# Substitutions in a nanobody against a DUF5615 domain-containing protein

The target is a DUF5615 domain-containing protein from Bacteroidota: MKILANENFPKASIQWLRERHVDIISVGEHYSGSKDEEVMNLAIQENRTILTFDRDYGELIFKKGYKPLAGVVYFRWNSFTPEAPGQFIHELLTNADVQLTGNFSVIDENFIIRQRKI

The starting nanobody, numbered sequentially rather than by an antibody scheme: QVQLQESGGGLVQAGGSLRLSCAASGSILDDSRITWYRQAPGKQREWVATMYSDGSKKYASSVEGRFTLSRDNAKNTVYLQMNSLKPEDTAVYYCNLDDLIDDYWGQGTQVTVSS

Modelled complex:
Amino acid sequence: MKILANENFPKASIQWLRERHVDIISVGEHYSGSKDEEVMNLAIQENRTILTFDRDYGELIFKKGYKPLAGVVYFRWNSFTPEAPGQFIHELLTNADVQLTGNFSVIDENFIIRQRKI
Amino acid sequence: QVQLQESGGGLVQAGGSLRLSCAASGSILDDSRITWYRQAPGKQREWVATMYSDGSKKYASSVEGRFTLSRDNAKNTVYLQMNSLKPEDTAVYYCNLDDLIDDYWGQGTQVTVSS
Repeated sequence: MKILANENFPKASIQWLRERHVDIISVGEHYSGSKDEEVMNLAIQENRTILTFDRDYGELIFKKGYKPLAGVVYFRWNSFTPEAPGQFIHELLTNADVQLTGNFSVIDENFIIRQRKI
Repeated sequence: QVQLQESGGGLVQAGGSLRLSCAASGSILDDSRITWYRQAPGKQREWVATMYSDGSKKYASSVEGRFTLSRDNAKNTVYLQMNSLKPEDTAVYYCNLDDLIDDYWGQGTQVTVSS
């Protein structure tokens, strides 16, 4: 699974995932200041799952028709430790019952996952 | 931008009925859920009922059998039919719409049940 972390994805989470050999590129490290459309196009080109706290990716998919078929994970969290998003996504990546590819996945503060096909 | 408007509240005698409406305007995703909550003065907000996107419905035990959800897709409106009302049903009723990306709240409608 190849991941593209949006700019505001916590650095501690990125480091936590890399220590566990997850292939992850960070917008904040290499593409700082990129617009959401540019991040979306990069994810599509490289077949990477997007991790984001930004609602705009849902609008790009469902209102503007973008097709990031590797999937998008949208965290609807208001408060969390910097490692928590990384720990949760690692659990999802190792869970055979959850498929991120092809889905817009929304994770709420109670850790409930809702998915819609892209 | 989604906007919600509740209506249908008022004063009613115990044993009476009211129908609340939650009308949504704006662009709504197919996977939306609509939930009714209520809050009496000095108490915490209480879940009442949820209509899921597949049309299934769930009710709090305190209202099951007395309250019924329905929807009018043409008007983009969900209704809460409240029958056999009791004084303990007195509260401000709020509707919440969760469209997967965001959630939205109405301003609330007052329901007062006199004994």

All structures and effects on binding here come from a structure prediction model, so they are plausible estimates rather than measurements.

1. The first round makes D102Y in the nanobody's CDR3, where the aspartate lies against target R55 and forms a salt bridge with it. The variant ranks worse than the starting design, which remains the parent. It has no reliably predicted pose, but losing the charge pair is a likely cost.

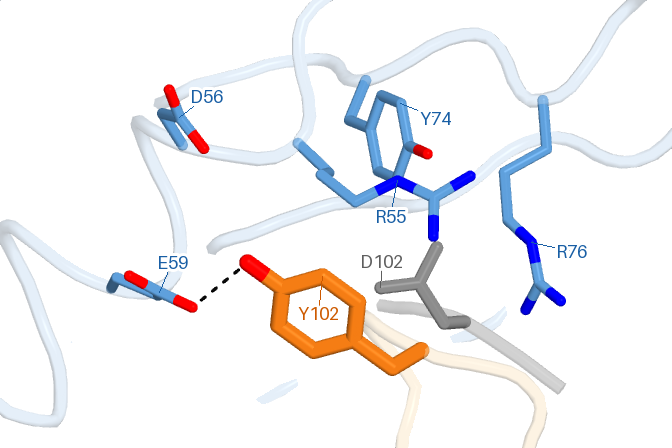
D102Y near target R55, D56, E59, Y74 and R76, with the old side chain gray, the new one orange and target residues blue. The close-ups each come from a single predicted structure, whose polar contacts are dashed; some don't hold up in repeat predictions, and the text doesn't count them.

2. L100E changes a CDR3 leucine that nestles against target F104, V106, R114 and R116 and makes a backbone hydrogen bond to R76. The substitution is predicted to impair binding. The variant cannot be placed with confidence; despite the nearby arginines, a carboxylate probably suits the hydrophobic F104 and V106 poorly.

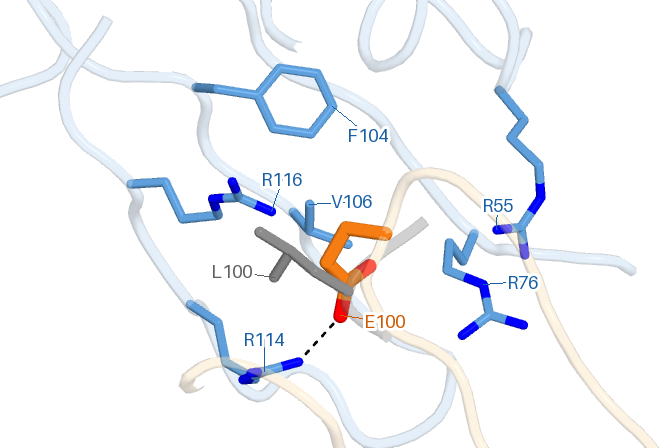
L100E among target R76, F104, V106, R114 and R116.

3. R33Y in CDR1 comes with S53I in CDR2. The arginine rests against target R114, positive charge beside positive charge, while the serine has no consistent contact. The pair ranks better and becomes the parent. Y33 lies against R114 and hydrogen-bonds to the backbone of target Q115, and I53 meets target R116. The pose shifts: binder D31 now touches R116, T35 hydrogen-bonds to R114, and D99 makes a backbone hydrogen bond to R116. In exchange, binder L100 and I101 lose their backbone bonds to target R76 and Y74, and I101 its packing against R55. Relieved repulsion and added packing could both contribute.

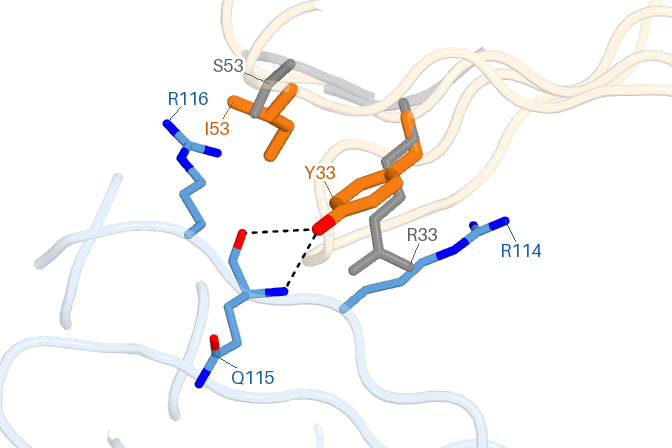
R33Y and S53I beside target R114, Q115 and R116, with the old binder laid onto the new pose.

4. D31Y and T35Y alter two CDR1 residues, the aspartate that contacts and salt-bridges target R116 and the threonine that hydrogen-bonds to target R114. This variant is expected to be a much weaker binder. No dependable pose emerges. Lost polar interactions or crowding by the rings could be responsible, at either position.

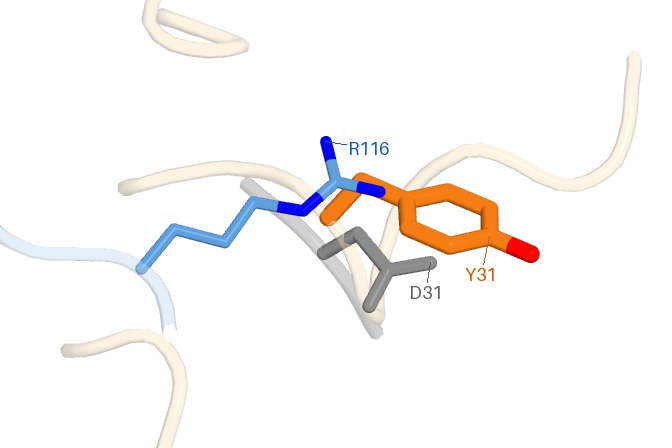
D31Y beside target R116.

5. Y33D replaces the tyrosine that lies against target R114 and bonds to the Q115 backbone. The modelled interface deteriorates sharply, leaving the nanobody's placement uncertain. An acid beside an arginine looks attractive, but it apparently cannot replace the broad packing surface of a ring.

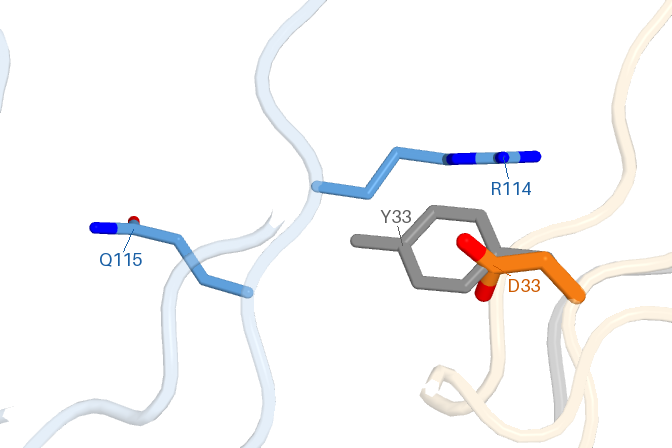
Y33D next to target R114 and Q115.

6. Y33F removes the hydroxyl from that same tyrosine, and I53L reshapes the side chain touching target R116. The result ranks about level with the parent, which is kept. F33 and L53 still meet R114 and R116 respectively, although the hydrogen bond to target Q115 disappears, as does binder L100's contact with R116. This suggests that the ring matters more than the hydroxyl at position 33.

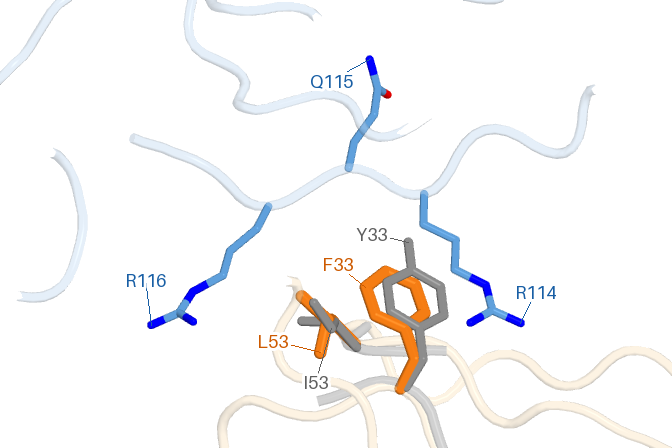
Y33F and I53L with target R114, Q115 and R116.

7. L100F puts an aromatic ring in place of the leucine surrounded by target F104, V106, R114, Q115 and R116. It ranks far worse, and no convincing complex is found. Since phenylalanine is also hydrophobic, the site probably selects for size and shape as well.

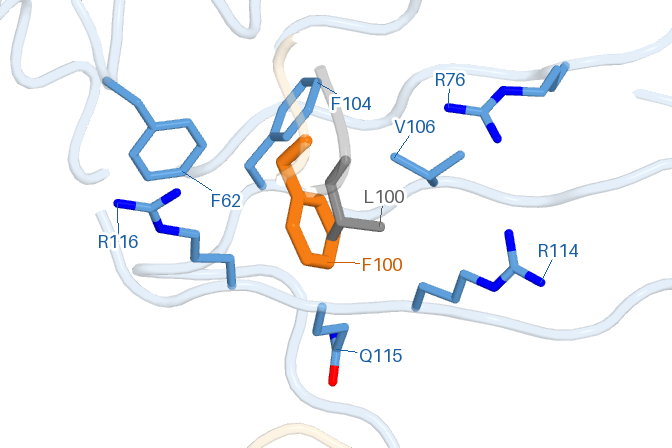
L100F amid target residues including F104, V106, R114, Q115 and R116.

8. D99E lengthens a CDR3 residue whose contact is a backbone hydrogen bond to target R116. The extra methylene is predicted to impair binding severely, and the pose becomes unreliable. That contact alone does not explain the result; perhaps the shorter aspartate helps hold the loop's shape.

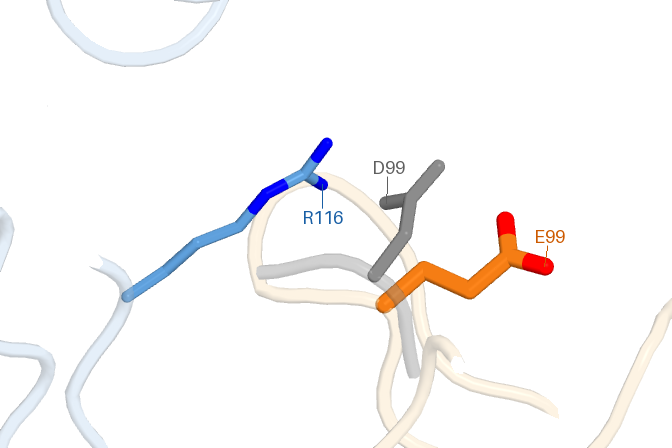
D99E near target R116.

9. This round combines I53W with I101A. Binder I53 touches target R116, while I101 lies along the helical target residues G58, E59, F62 and K63 and makes a backbone hydrogen bond to R55. A much weaker binder is expected, with no well-defined pose. Alanine may leave the helix uncovered, or tryptophan may crowd R116.

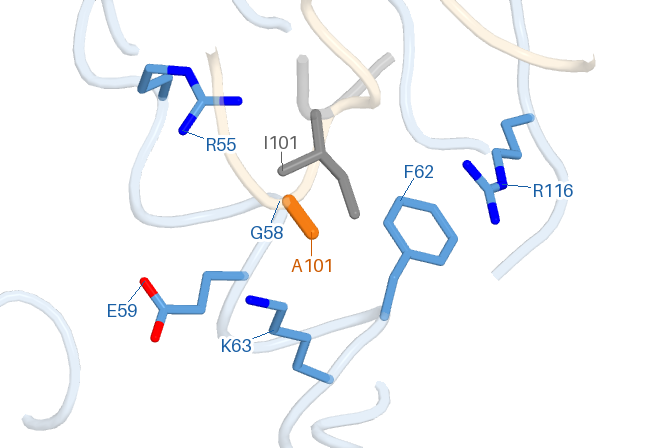
I101A with target residues including R55, G58, E59, F62 and K63.

10. Y52D changes a CDR2 tyrosine that has no persistent contact with the target. The substitution is predicted to improve binding and is carried forward. D52 has no lasting partner either, and binder I101 loses its backbone bond to target R55, so the contacts do not account for the gain. Longer-range attraction to this arginine-rich surface is one possibility.

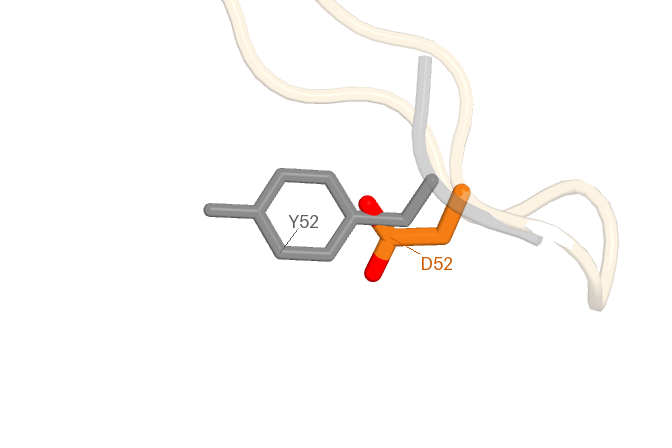
Y52D, with no target residue close enough to be drawn.

11. L100Q and I101L change neighbours in CDR3: the leucine against target F104, V106 and R114 through R116, and the isoleucine against target G58, E59, F62 and K63. Together they rank far worse than the new parent and give no trustworthy pose. A polar amide on the hydrophobic patch is a plausible cause, though altered branching at 101 may also hurt.

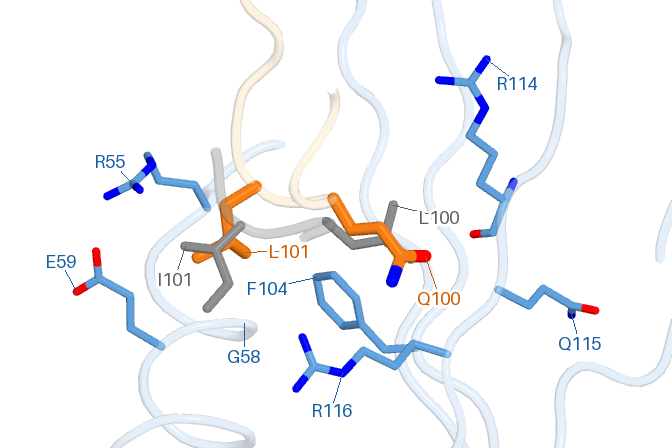
L100Q and I101L near target G58, E59, F104, R114 and R116.

12. T50I in CDR2 is paired with D98E in CDR3. The threonine only grazes target R114, whereas the aspartate forms salt bridges with both target R76 and R114. The modelled interface deteriorates markedly. Binder I50 and W47 now reach target I112, and I101 regains its backbone bond to R55, but E98 keeps only the R76 bridge. Binder D31 also loses its hold on target R116, and I101 leaves G58. The added packing seems a poor trade for the lost salt bridges.

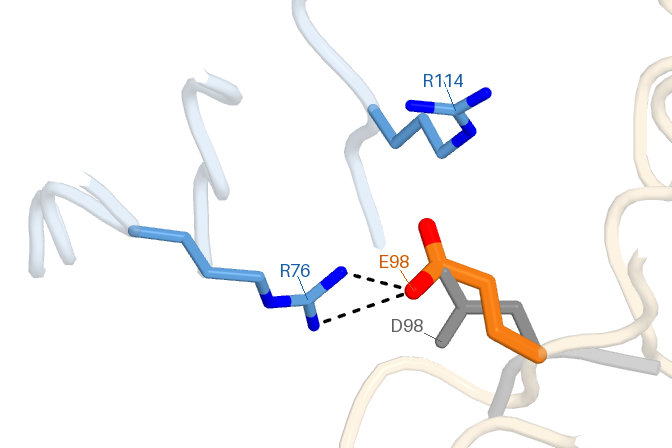
D98E with target R76 and R114.

13. Y33E puts glutamate where the tyrosine contacts target R114 and the Q115 backbone. The variant is expected to bind far more weakly. E33 does form a salt bridge with R114, and binder L100 and I101 gain backbone bonds to target R76. However, binder T35 loses its hydrogen bond to R114 and I53 comes away from target R116. As in round 5, charge seems unable to stand in for the ring, which may also support neighbouring contacts.

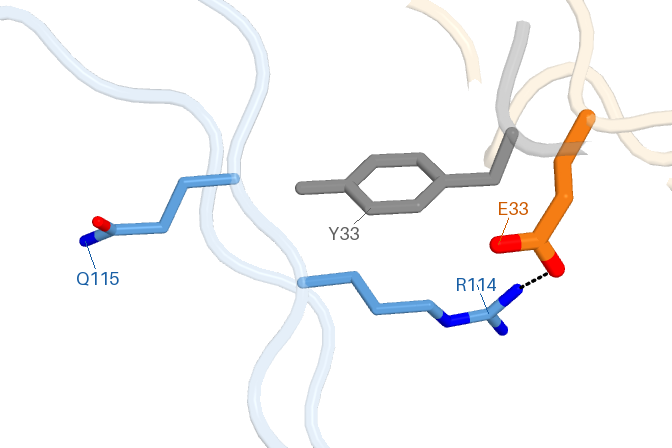
Y33E beside target R114 and Q115.

14. D98E now accompanies L100I, changing the aspartate that bridges target R76 and R114 and the leucine seated on the patch around target F104 and V106. The combination ranks far worse, and its binding geometry is unresolved. Both substitutions preserve chemical character, so reach or branching probably matters, although neither is tested alone.

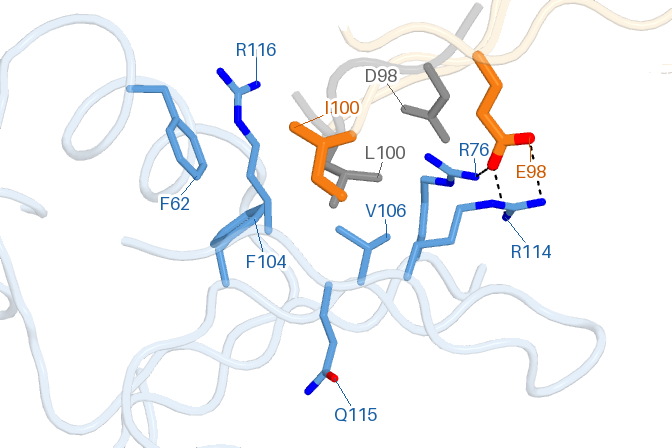
L100I and D98E among target R76, F104, V106, R114 and R116.

15. I28D in CDR1 comes with D103I in CDR3. The isoleucine has no stable target contact, and the aspartate, salt-bridged to target R76 in the starting design, now only brushes it. The modelled interface improves, making this the parent. I103 packs against R76, while D28 still has no regular partner. Nonpolar contact with the arginine may help, as may the added negative charge at 28, but their contributions cannot be separated.

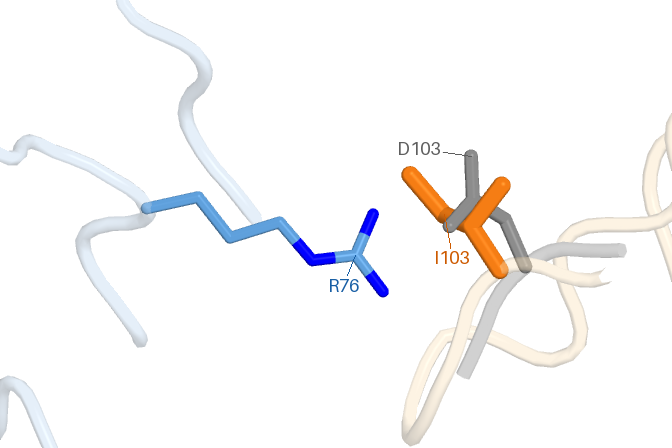
D103I next to target R76.

16. Y33K and D99N replace the tyrosine on target R114 and Q115 and the aspartate with a backbone bond to target R116. They are predicted to impair binding greatly, and the nanobody finds no clear placement. Lysine removes the ring and probably restores repulsion with R114; neutralising position 99 may add to the cost.

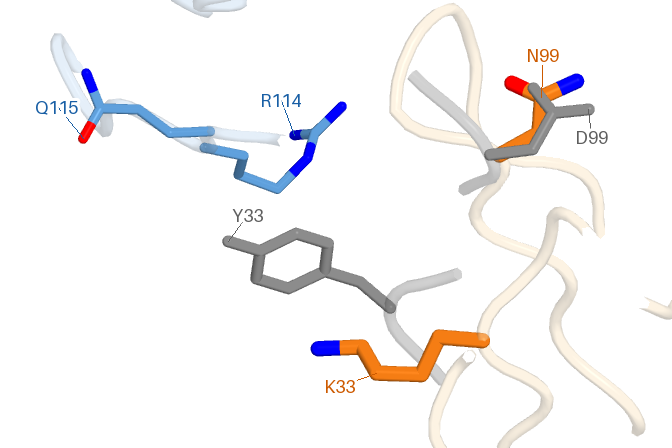
Y33K and D99N with target R114 and Q115.

17. I101F and I103W enlarge two isoleucines, the first against target G58, E59, F62 and K63, the second against target R76. This design ranks far below the parent. Both rings touch the same residues as before, so the contacts offer no clear explanation. The larger side chains may simply fit less comfortably.

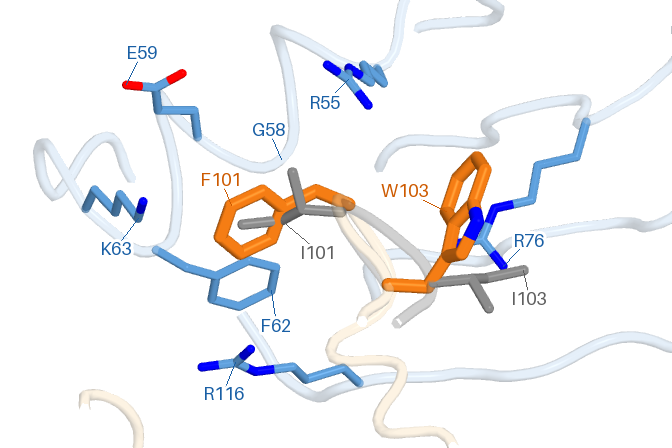
I101F and I103W alongside target G58, E59, F62, K63 and R76.

18. D98Y and I101T change the acid paired with target R76 and R114 and the isoleucine covering the target helix. The expected result is a much weaker binder, without a credible pose. Loss of the salt bridges, a smaller and more polar residue against the helix, or both could explain it.

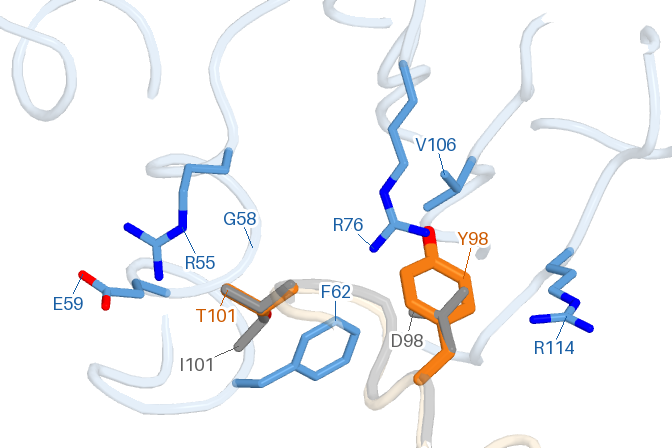
I101T and D98Y near target G58, E59, F62, R76 and R114, with the variant laid onto the earlier design's pose.

The best design is the parent from round 15, carrying I28D, R33Y, Y52D, S53I and D103I. It ranks far better than the start, and its interface is predicted with moderate confidence.

Its sequence is: QVQLQESGGGLVQAGGSLRLSCAASGSDLDDSYITWYRQAPGKQREWVATMDIDGSKKYASSVEGRFTLSRDNAKNTVYLQMNSLKPEDTAVYYCNLDDLIDIYWGQGTQVTVSS

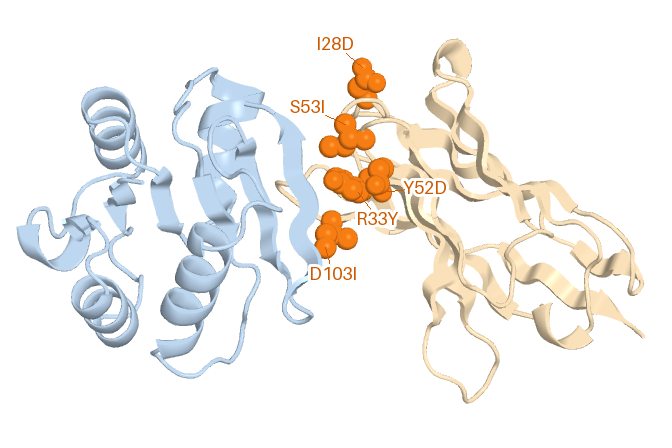
The final complex, with the target pale blue, the binder pale orange and side chains that differ from the start as orange spheres.

The predictions favor a binder that meets this target's arginines with both acids and packing surfaces. Binder D31 pairs with target R116, D98 with R76 and R114, and D102 with R55, supported by hydrogen bonds from binder T35 and D99. Position 33 prefers an aromatic ring against target R114, with tyrosine and phenylalanine apparently both acceptable. Isoleucine or leucine at 53 suits target R116, and isoleucine at 103 suits R76, although these were only changed alongside other substitutions. Aspartates at binder positions 28 and 52 accompany gains without steady contacts.

In CDR3, the predictions favor medium-sized aliphatic side chains: L100 on the patch around target F104 and V106, and I101 on the helix from G58 to K63. Every variant that alters either ranks worse, though 101 is never changed alone. They also argue against either charge at 33, tyrosine in place of the salt-bridging aspartates, and lengthening D99 or, less certainly, D98. Fit appears to matter as much as charge, so even conservative substitutions across binder positions 98 to 101 are best avoided.